# Mutations at the interface between a nanobody and a Pseudomonas STAS-like protein

The surface covered by this nanobody (VHH) combines the target's N-terminal strand with a neighbouring helical face, where acidic side chains lie among nonpolar ones, and a loop at one edge. The target is a STAS-like domain-containing protein from Pseudomonas, and the sequence shown may be a single domain of it.

Target sequence: MNAMTIYVAKDFTRMPCVRNREDGKNSGEEFRDEILLPALRTNDQVVVDLDGVLSLGSSFLEEAFGGLVRKGYFTAKELGAKLVLKFQLASYVEETWGYIKIARKES

Starting nanobody: QVQLQESGGGLVQAGGSLRLSCAVSGITSNDYTLYWYRQAPGKQRELVAIITSRGGIAYADSAKGRFTISRDNTKNTVYLQMDNLKPEDTAVYYCNALVRKVHYWGQGTQVTVSS

A model of the two together, with the target as the first chain:
């Protein structure tokens, strides 16, 4: 069983608040495309650890995680089997899974 | 033409160290994300480490604390420092670069860790 833990605050940004590359640095789009997607494609489990962030934006979360489904990379069911979200405030974890479950693949 | 060349593999005793290099050519920009993968015989290819153009880093759990990815933009080269090597680290190691949505692969370098 292969696993990867991504420490967002330590290894990416302490301010995950930006949606797309054109909106600013360290966006949800960048995180999804450059780190999260390669990790999910090659690991049985990916843990995304958000502890230690100074801010956590809904736009970042929807783009990074809902965007996996919207772009057709994974289904919500596949992500339920592979992805673990870790954060001290469970409401943000629940919000993020909400984005994953409500997302529909774009044409 | 973007080309990747790995080097630095070889045979090492358990507990030893190796430094792998991935030289990126065919572009003048440092705007790419680089990945180290490895594949042991009979196993699926495993992502080991990531370094983004802006210095974001991630490691596989099996590599955390023992491996260090870094980049030298003046040489357009990315390194994987591997310390405290174990026999289970034996694999062909590949670098992969993501340049403007296209992934490019090196040919791989063998790392063999004897017990």
């Amino acid at each position: 069983m292969n696993a990867m833990t991504i420490y967002v605050a330590k290894d990416f940004t302490r301010m995950p608040c930006v949606r797309n590359r054109e909106d600013g640095k360290n966006s949800g789009e960048e995180f999804r495309d450059e780190i999260l997607l390669p990790a999910l494609r090659t690991n049985d489990q990916v843990v995304v650890d958000l502890d230690g962030v100074l801010s956590l934006g809904s736009s970042f979360l929807e783009e990074a995680f809902g965007g996996l489904v919207r772009k057709g990379y994974f289904t919500a069911k596949e992500l339920g089997a592979k992805l673990v979200l870790k954060f001290q405030l469970a409401s943000y974890v629940e919000e993020t899974w909400g984005y994953i479950k409500i997302a529909r693949k774009e044409s | 033409q973007v080309q990747l060349q790995e080097s630095g593999g070889g045979l090492v005793q358990a507990g030893g160290s190796l430094r792998l290099s991935c030289a990126v050519s065919g572009i003048t920009s440092n705007d790419y994300t680089l990945y180290w993968y490895r594949q042991a015989p009979g196993k699926q290819r495993e992502l080991v480490a990531i370094i983004t153009s802006r210095g974001g880093i991630a490691y596989a759990d099996s590599a955390k604390g023992r491996f260090t990815i870094s980049r030298d933009n003046t040489k357009n080269t990315v390194y994987l420092q591997m310390d405290n090597l174990k026999p289970e680290d034996t694999a062909v190691y590949y670098c992969n670069a993501l340049v403007r949505k296209v992934h490019y692969w090196g040919q791989g370098t063998q790392v063999t860790v004897s017990s």

Residues are numbered sequentially along each chain, without an antibody numbering scheme. All structures and effects on binding come from a predictive model, so they are presumably reasonable guesses, but none has been measured.

In the starting complex, the binder's CDR1 and CDR2 meet target Glu30, Glu34, Ile35 and Pro38 on the helical face. CDR2 also reaches target Asp11 and Lys25, while framework residues Leu47, Asp61 and Lys64 lie along the target strand from Ala3 to Tyr7. Each variant is built on the baseline, the best design up to that point, and is compared with it.

## R54W and A58T

Together, these CDR2 mutations are predicted to impair binding severely. In the baseline, binder Arg54 forms a salt bridge with target Glu30 and rests against Lys25, while binder Ala58 only grazes target Met4, Ile6 and Ile35. The variant cannot be placed reliably on the target. Tryptophan removes the charge and adds a bulky ring at a polar site, and threonine may crowd a nonpolar one, but either could be responsible.

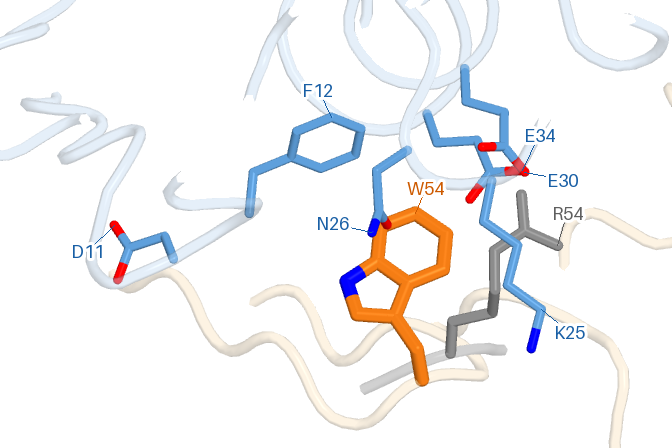
R54W near target Lys25, Asn26 and Glu30, with the old side chain in gray, the new one in orange and target residues in blue. In every panel, a dashed line is a polar contact in that particular model; the description keeps to bonds found in a majority of the models.

## T52Y and R54K

This CDR2 pair is predicted to impair binding. Binder Thr52 leans on target Ile35, whereas the longer tyrosine also reaches Phe12 and Glu34 and hydrogen-bonds to Asn26 and Glu30. Binder Lys54 keeps the salt bridge to target Glu30 but no longer touches Lys25.

Despite further gains by binder Leu47 and Leu98, the backbone hydrogen bond from binder Ile57 to target Asp11 disappears, as do the contacts of binder Asp61 with target Met4 and the Thr5 backbone. The pair may shift the nanobody enough to loosen these attachments.

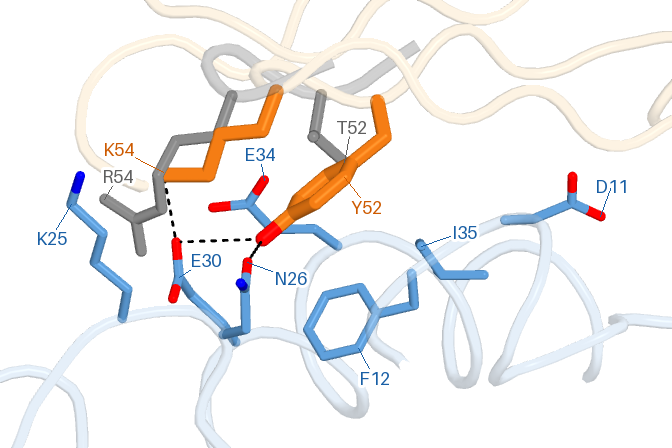
T52Y and R54K with target Phe12, Asn26, Glu30, Glu34 and Ile35.

## I50H

For I50H, in CDR2, the prediction is a large impairment of binding. Binder Ile50 makes a hydrophobic contact with target Ile35, and with histidine in its place the model finds no dependable arrangement of the complex. A flat, polar ring is probably a poor partner for this aliphatic surface.

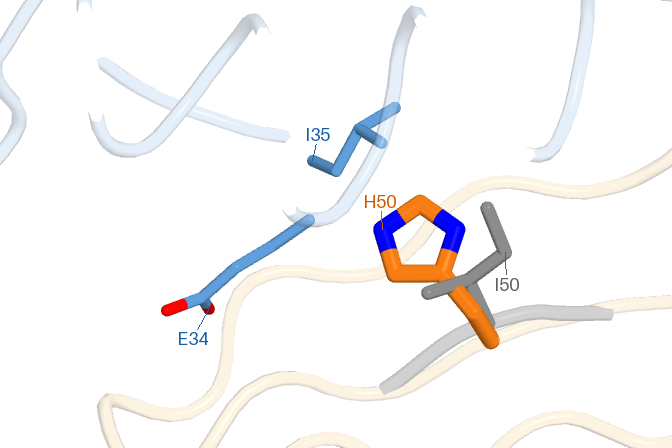
I50H near target Glu34 and Ile35, with the variant laid onto the earlier design's pose.

## T52D

T52D, also in CDR2, is predicted to impair binding greatly. The binder's threonine sits against target Ile35, and the aspartate variant has no well-defined binding position. A likely reason is that the mutation removes a methyl group and brings a negative charge close to target Glu30 and Glu34.

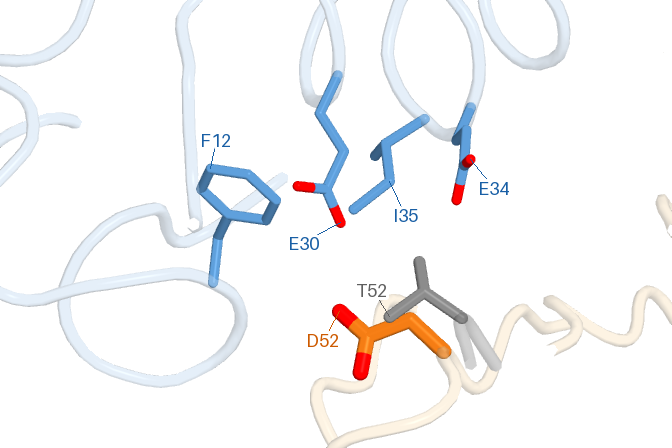
T52D beside target Phe12, Glu30, Glu34 and Ile35.

## R54S

The CDR2 mutation R54S is predicted to improve binding substantially. The binder gives up the arginine's salt bridge with target Glu30 and its contact with Lys25. In exchange, Ser54 hydrogen-bonds to target Asn26 and Glu30, and binder Thr52 gains its own hydrogen bond to Glu30.

A short hydroxyl side chain appears to let the loop engage the carboxylate closely without placing a positive charge beside target Lys25. This variant becomes the baseline.

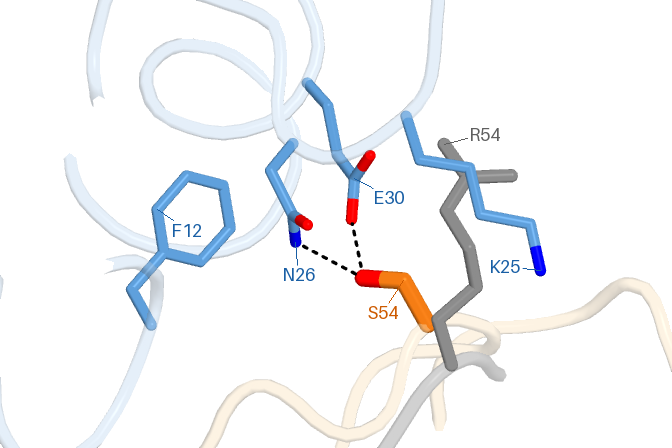
R54S with target Lys25, Asn26 and Glu30.

## I57T

A large impairment of binding is predicted for I57T in CDR2. Both isoleucine and threonine form the backbone hydrogen bond to target Asp11, and binder Thr52 even adds a contact with target Glu34. The contacts therefore do not explain the result, although the loss of nonpolar bulk may matter.

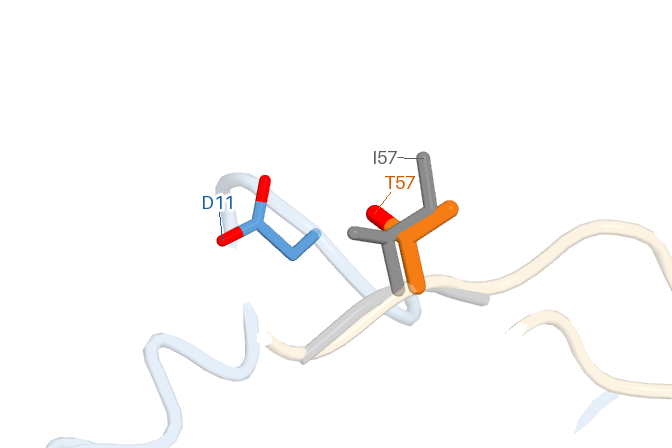
I57T beside target Asp11.

## V99Y

V99Y is predicted to leave binding essentially unchanged. This CDR3 position makes no persistent contact with the target as either valine or tyrosine, so the added ring presumably has nothing to engage. The baseline keeps Val99.

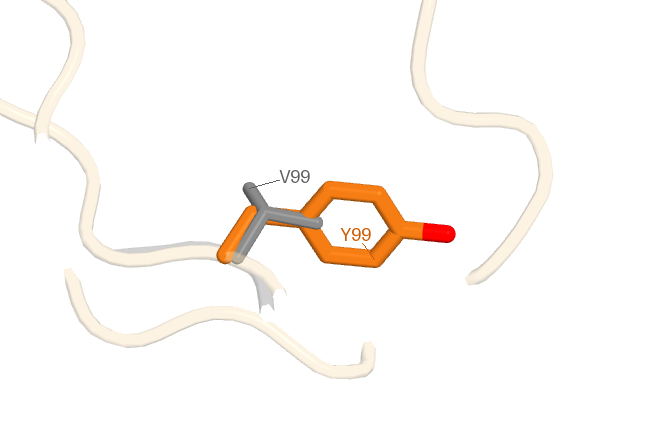
V99Y, with no target residue close enough to be drawn.

## Y35K

In CDR1, Y35K is predicted to impair binding sharply. Binder Tyr35 lies against target Glu34 and Pro38 and hydrogen-bonds to the Glu34 backbone. Lysine retains only the Pro38 contact and forms no salt bridge, despite the nearby acids. Binder Thr52 and Ser53 make new contacts with target Glu34, but these apparently cannot replace a rigid ring with a well-placed hydroxyl.

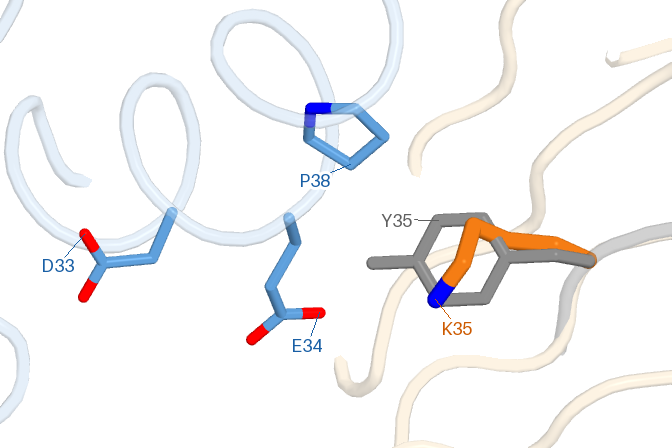
Y35K with target Asp33, Glu34 and Pro38.

## I57T and K101D

Combining I57T in CDR2 with K101D in CDR3 is predicted to impair binding. Binder Thr57 again preserves the backbone bond to target Asp11, and binder Thr52 and Ser53 gain contacts with target Glu34. Position 101 has no lasting contact with either charge. The setback is smaller than with I57T alone, so K101D may offset part of it, but the contacts offer no clear reason. Neither mutation is kept.

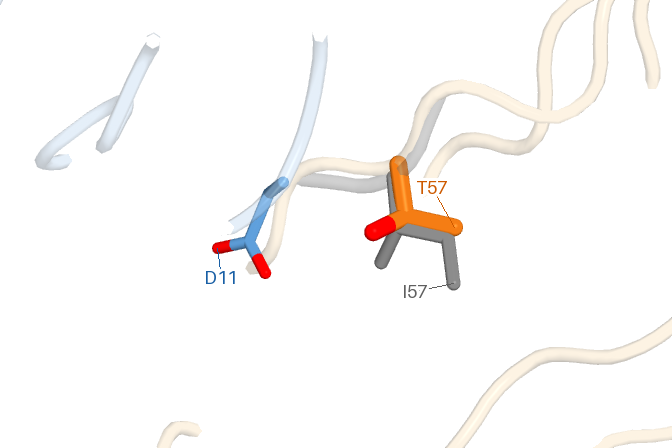
I57T, from the variant that also carries K101D, beside target Asp11.

## G56F

Binding is predicted to be strongly impaired by G56F in CDR2. Binder Gly56 only brushes target Asp11 and Phe12, whereas phenylalanine presses against both and against Ile35. However, the hydrogen bonds from binder Thr52 to target Glu30, Ser54 to Asn26 and Ile57 to Asp11 are all lost. The ring may wedge the loop away, or the loop may need a backbone conformation that glycine adopts more easily.

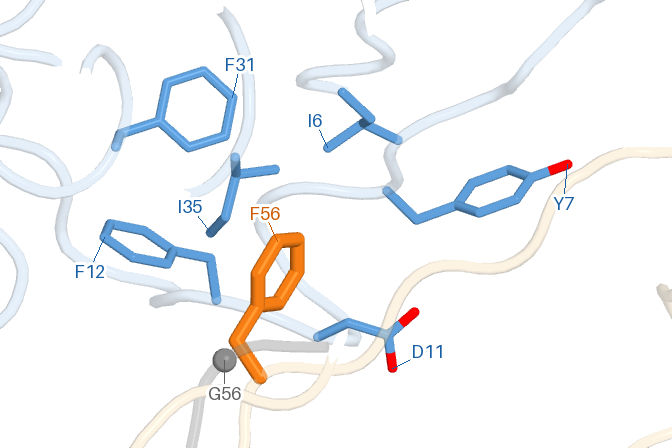
G56F among target Asp11, Phe12 and Ile35.

## Y35D

The CDR1 mutation Y35D is predicted to impair binding heavily. The short aspartate loses the tyrosine's contacts with target Glu34 and scarcely reaches Pro38. Binder Ile50, Thr52 and Ser53 gain contacts on the helix, but hydrogen bonds from binder Ser54 to target Asn26, Asp61 to Ala3 and Lys64 to Tyr7 disappear. Charge repulsion may contribute, but because lysine also fares badly, loss of the tyrosine itself is the simpler explanation.

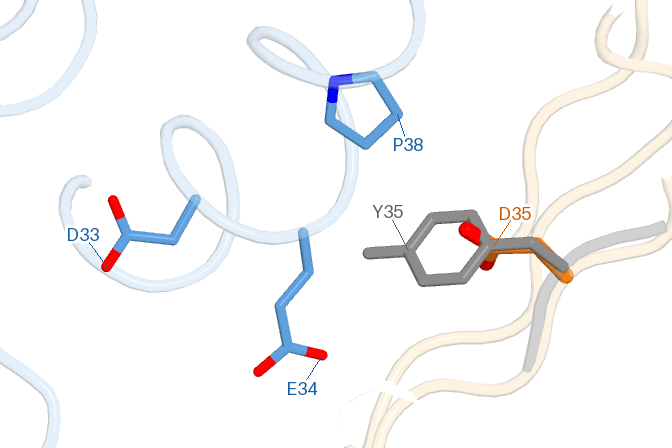
Y35D with target Asp33, Glu34 and Pro38.

## Y32W and V102E

Y32W in CDR1 and V102E in CDR3 are together predicted to improve binding. Neither position contacts the target consistently, before or after. The only gain is a contact between binder Thr52 and target Glu34, which also appears in several poorer variants and so explains little. An indirect effect on loop conformation is possible, and neither mutation can be credited separately. Both enter the baseline.

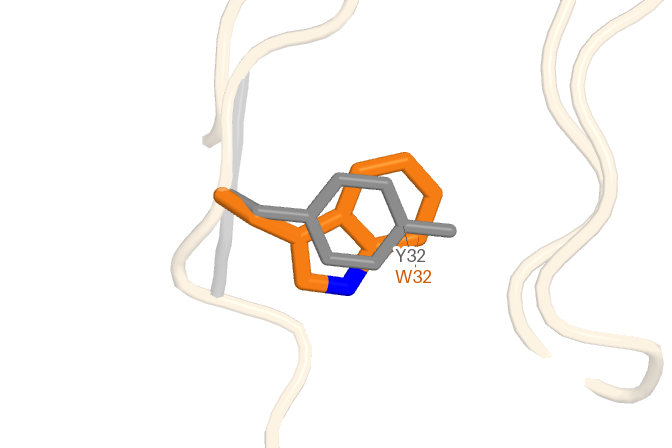
Y32W, with no target residue close enough to be drawn.

## T33A

Shortening CDR1 residue 33 with T33A is predicted to improve binding. Alanine stays against target Glu34 but loses the threonine's hydrogen bond to it. Binder Ser53 now supplies a side-chain hydrogen bond to that glutamate, and binder Ile50 reaches target Met4, while the bond from binder Ser54 to target Asn26 is lost. The smaller residue may let the surrounding surfaces fit together better. T33A joins the baseline.

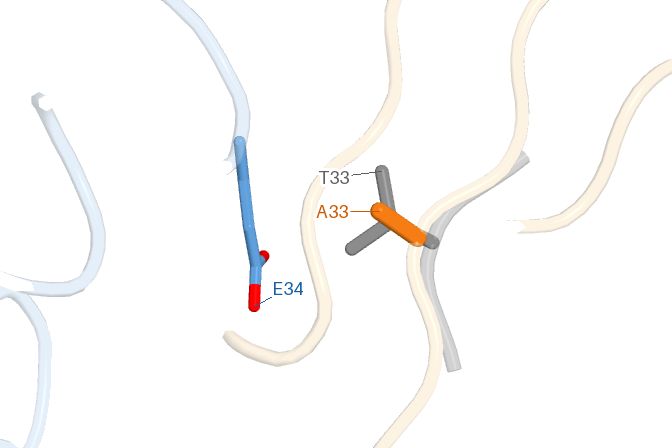
T33A beside target Glu34.

## S53N and S54R

These CDR2 mutations are jointly predicted to impair binding. Binder Asn53 preserves the serine's backbone and side-chain hydrogen bonds to target Glu34. At position 54, arginine exchanges the serine's hydrogen bonds to target Glu30 for a salt bridge and puts its positive charge next to target Lys25. Binder Thr52 also loses its bond to Glu30. The contact changes point toward position 54, though this pair alone cannot establish that, and the baseline stands.

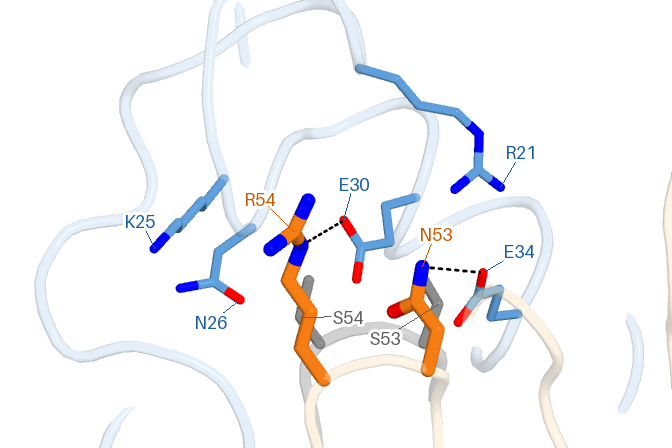
S53N and S54R with target Arg21, Lys25, Asn26, Glu30 and Glu34.

## S54R

On its own, S54R in CDR2 is predicted to impair binding. The binder's arginine touches target Glu30 without the serine's hydrogen bonds, and this time lies near target Arg21. Positive residues flank this acidic site, which may explain why a small neutral donor does better here than a long cation. Ser54 is retained.

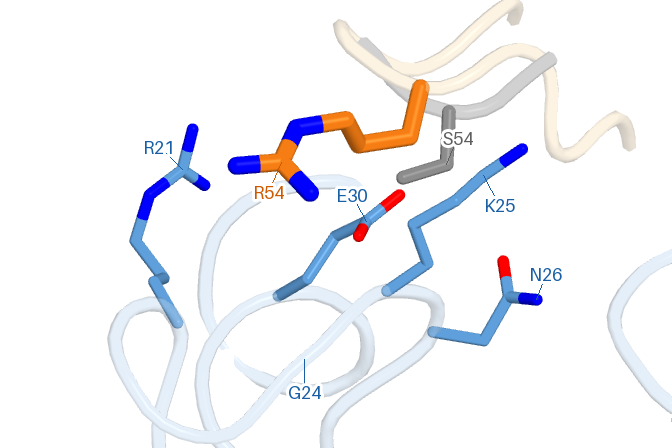
S54R with target Arg21, Lys25 and Glu30.

## I50K

I50K, in CDR2, is predicted to impair binding drastically. Binder Ile50 now contacts both target Met4 and Ile35, and the lysine variant yields no trustworthy model of the complex. Burying a charge against these side chains is probably costly. As with histidine, the result suggests that the position needs a nonpolar residue.

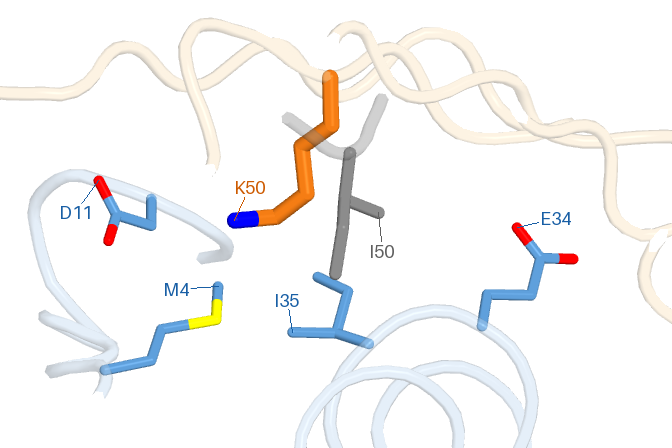
I50K near target Met4, Asp11, Glu34 and Ile35.

## The resulting design

The best design overall carries Y32W, T33A, R54S and V102E. Its interface is modelled with confidence, and it is predicted to bind much better than the starting nanobody.

Final sequence: QVQLQESGGGLVQAGGSLRLSCAVSGITSNDWALYWYRQAPGKQRELVAIITSSGGIAYADSAKGRFTISRDNTKNTVYLQMDNLKPEDTAVYYCNALVRKEHYWGQGTQVTVSS

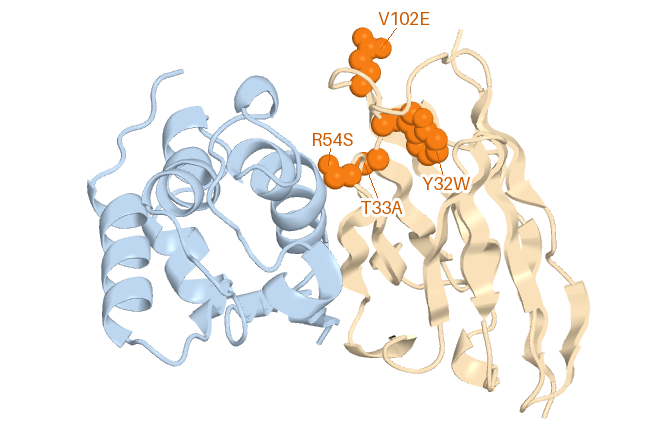
The final complex, with the target in pale blue, the binder in pale orange and side chains that differ from the start as orange spheres.

## What this target favors in a binder

The predictions favor small hydroxyl side chains at binder positions 52 to 54, where threonine and serines hydrogen-bond to target Glu30 and Glu34, with alanine preferred over threonine at position 33. They favor Tyr35 against target Glu34 and Pro38, and the nonpolar Ile50 against target Met4 and Ile35. Gly56 and Ile57 are best retained where CDR2 meets target Asp11. Framework residues Leu47, Asp61 and Lys64 hold the target's N-terminal strand in the model, although none is varied here. CDR3 makes little direct contact, and Trp32 and Glu102 are supported only as a pair.

The predictions disfavor polar or charged replacements for Ile50, a charge of either sign at 35, aspartate at 52, arginine at 54, a bulky ring at 56 and threonine at 57. On this surface, extra contacts or a salt bridge appear to be worth less than a close fit that preserves the hydrogen bonds of CDR2.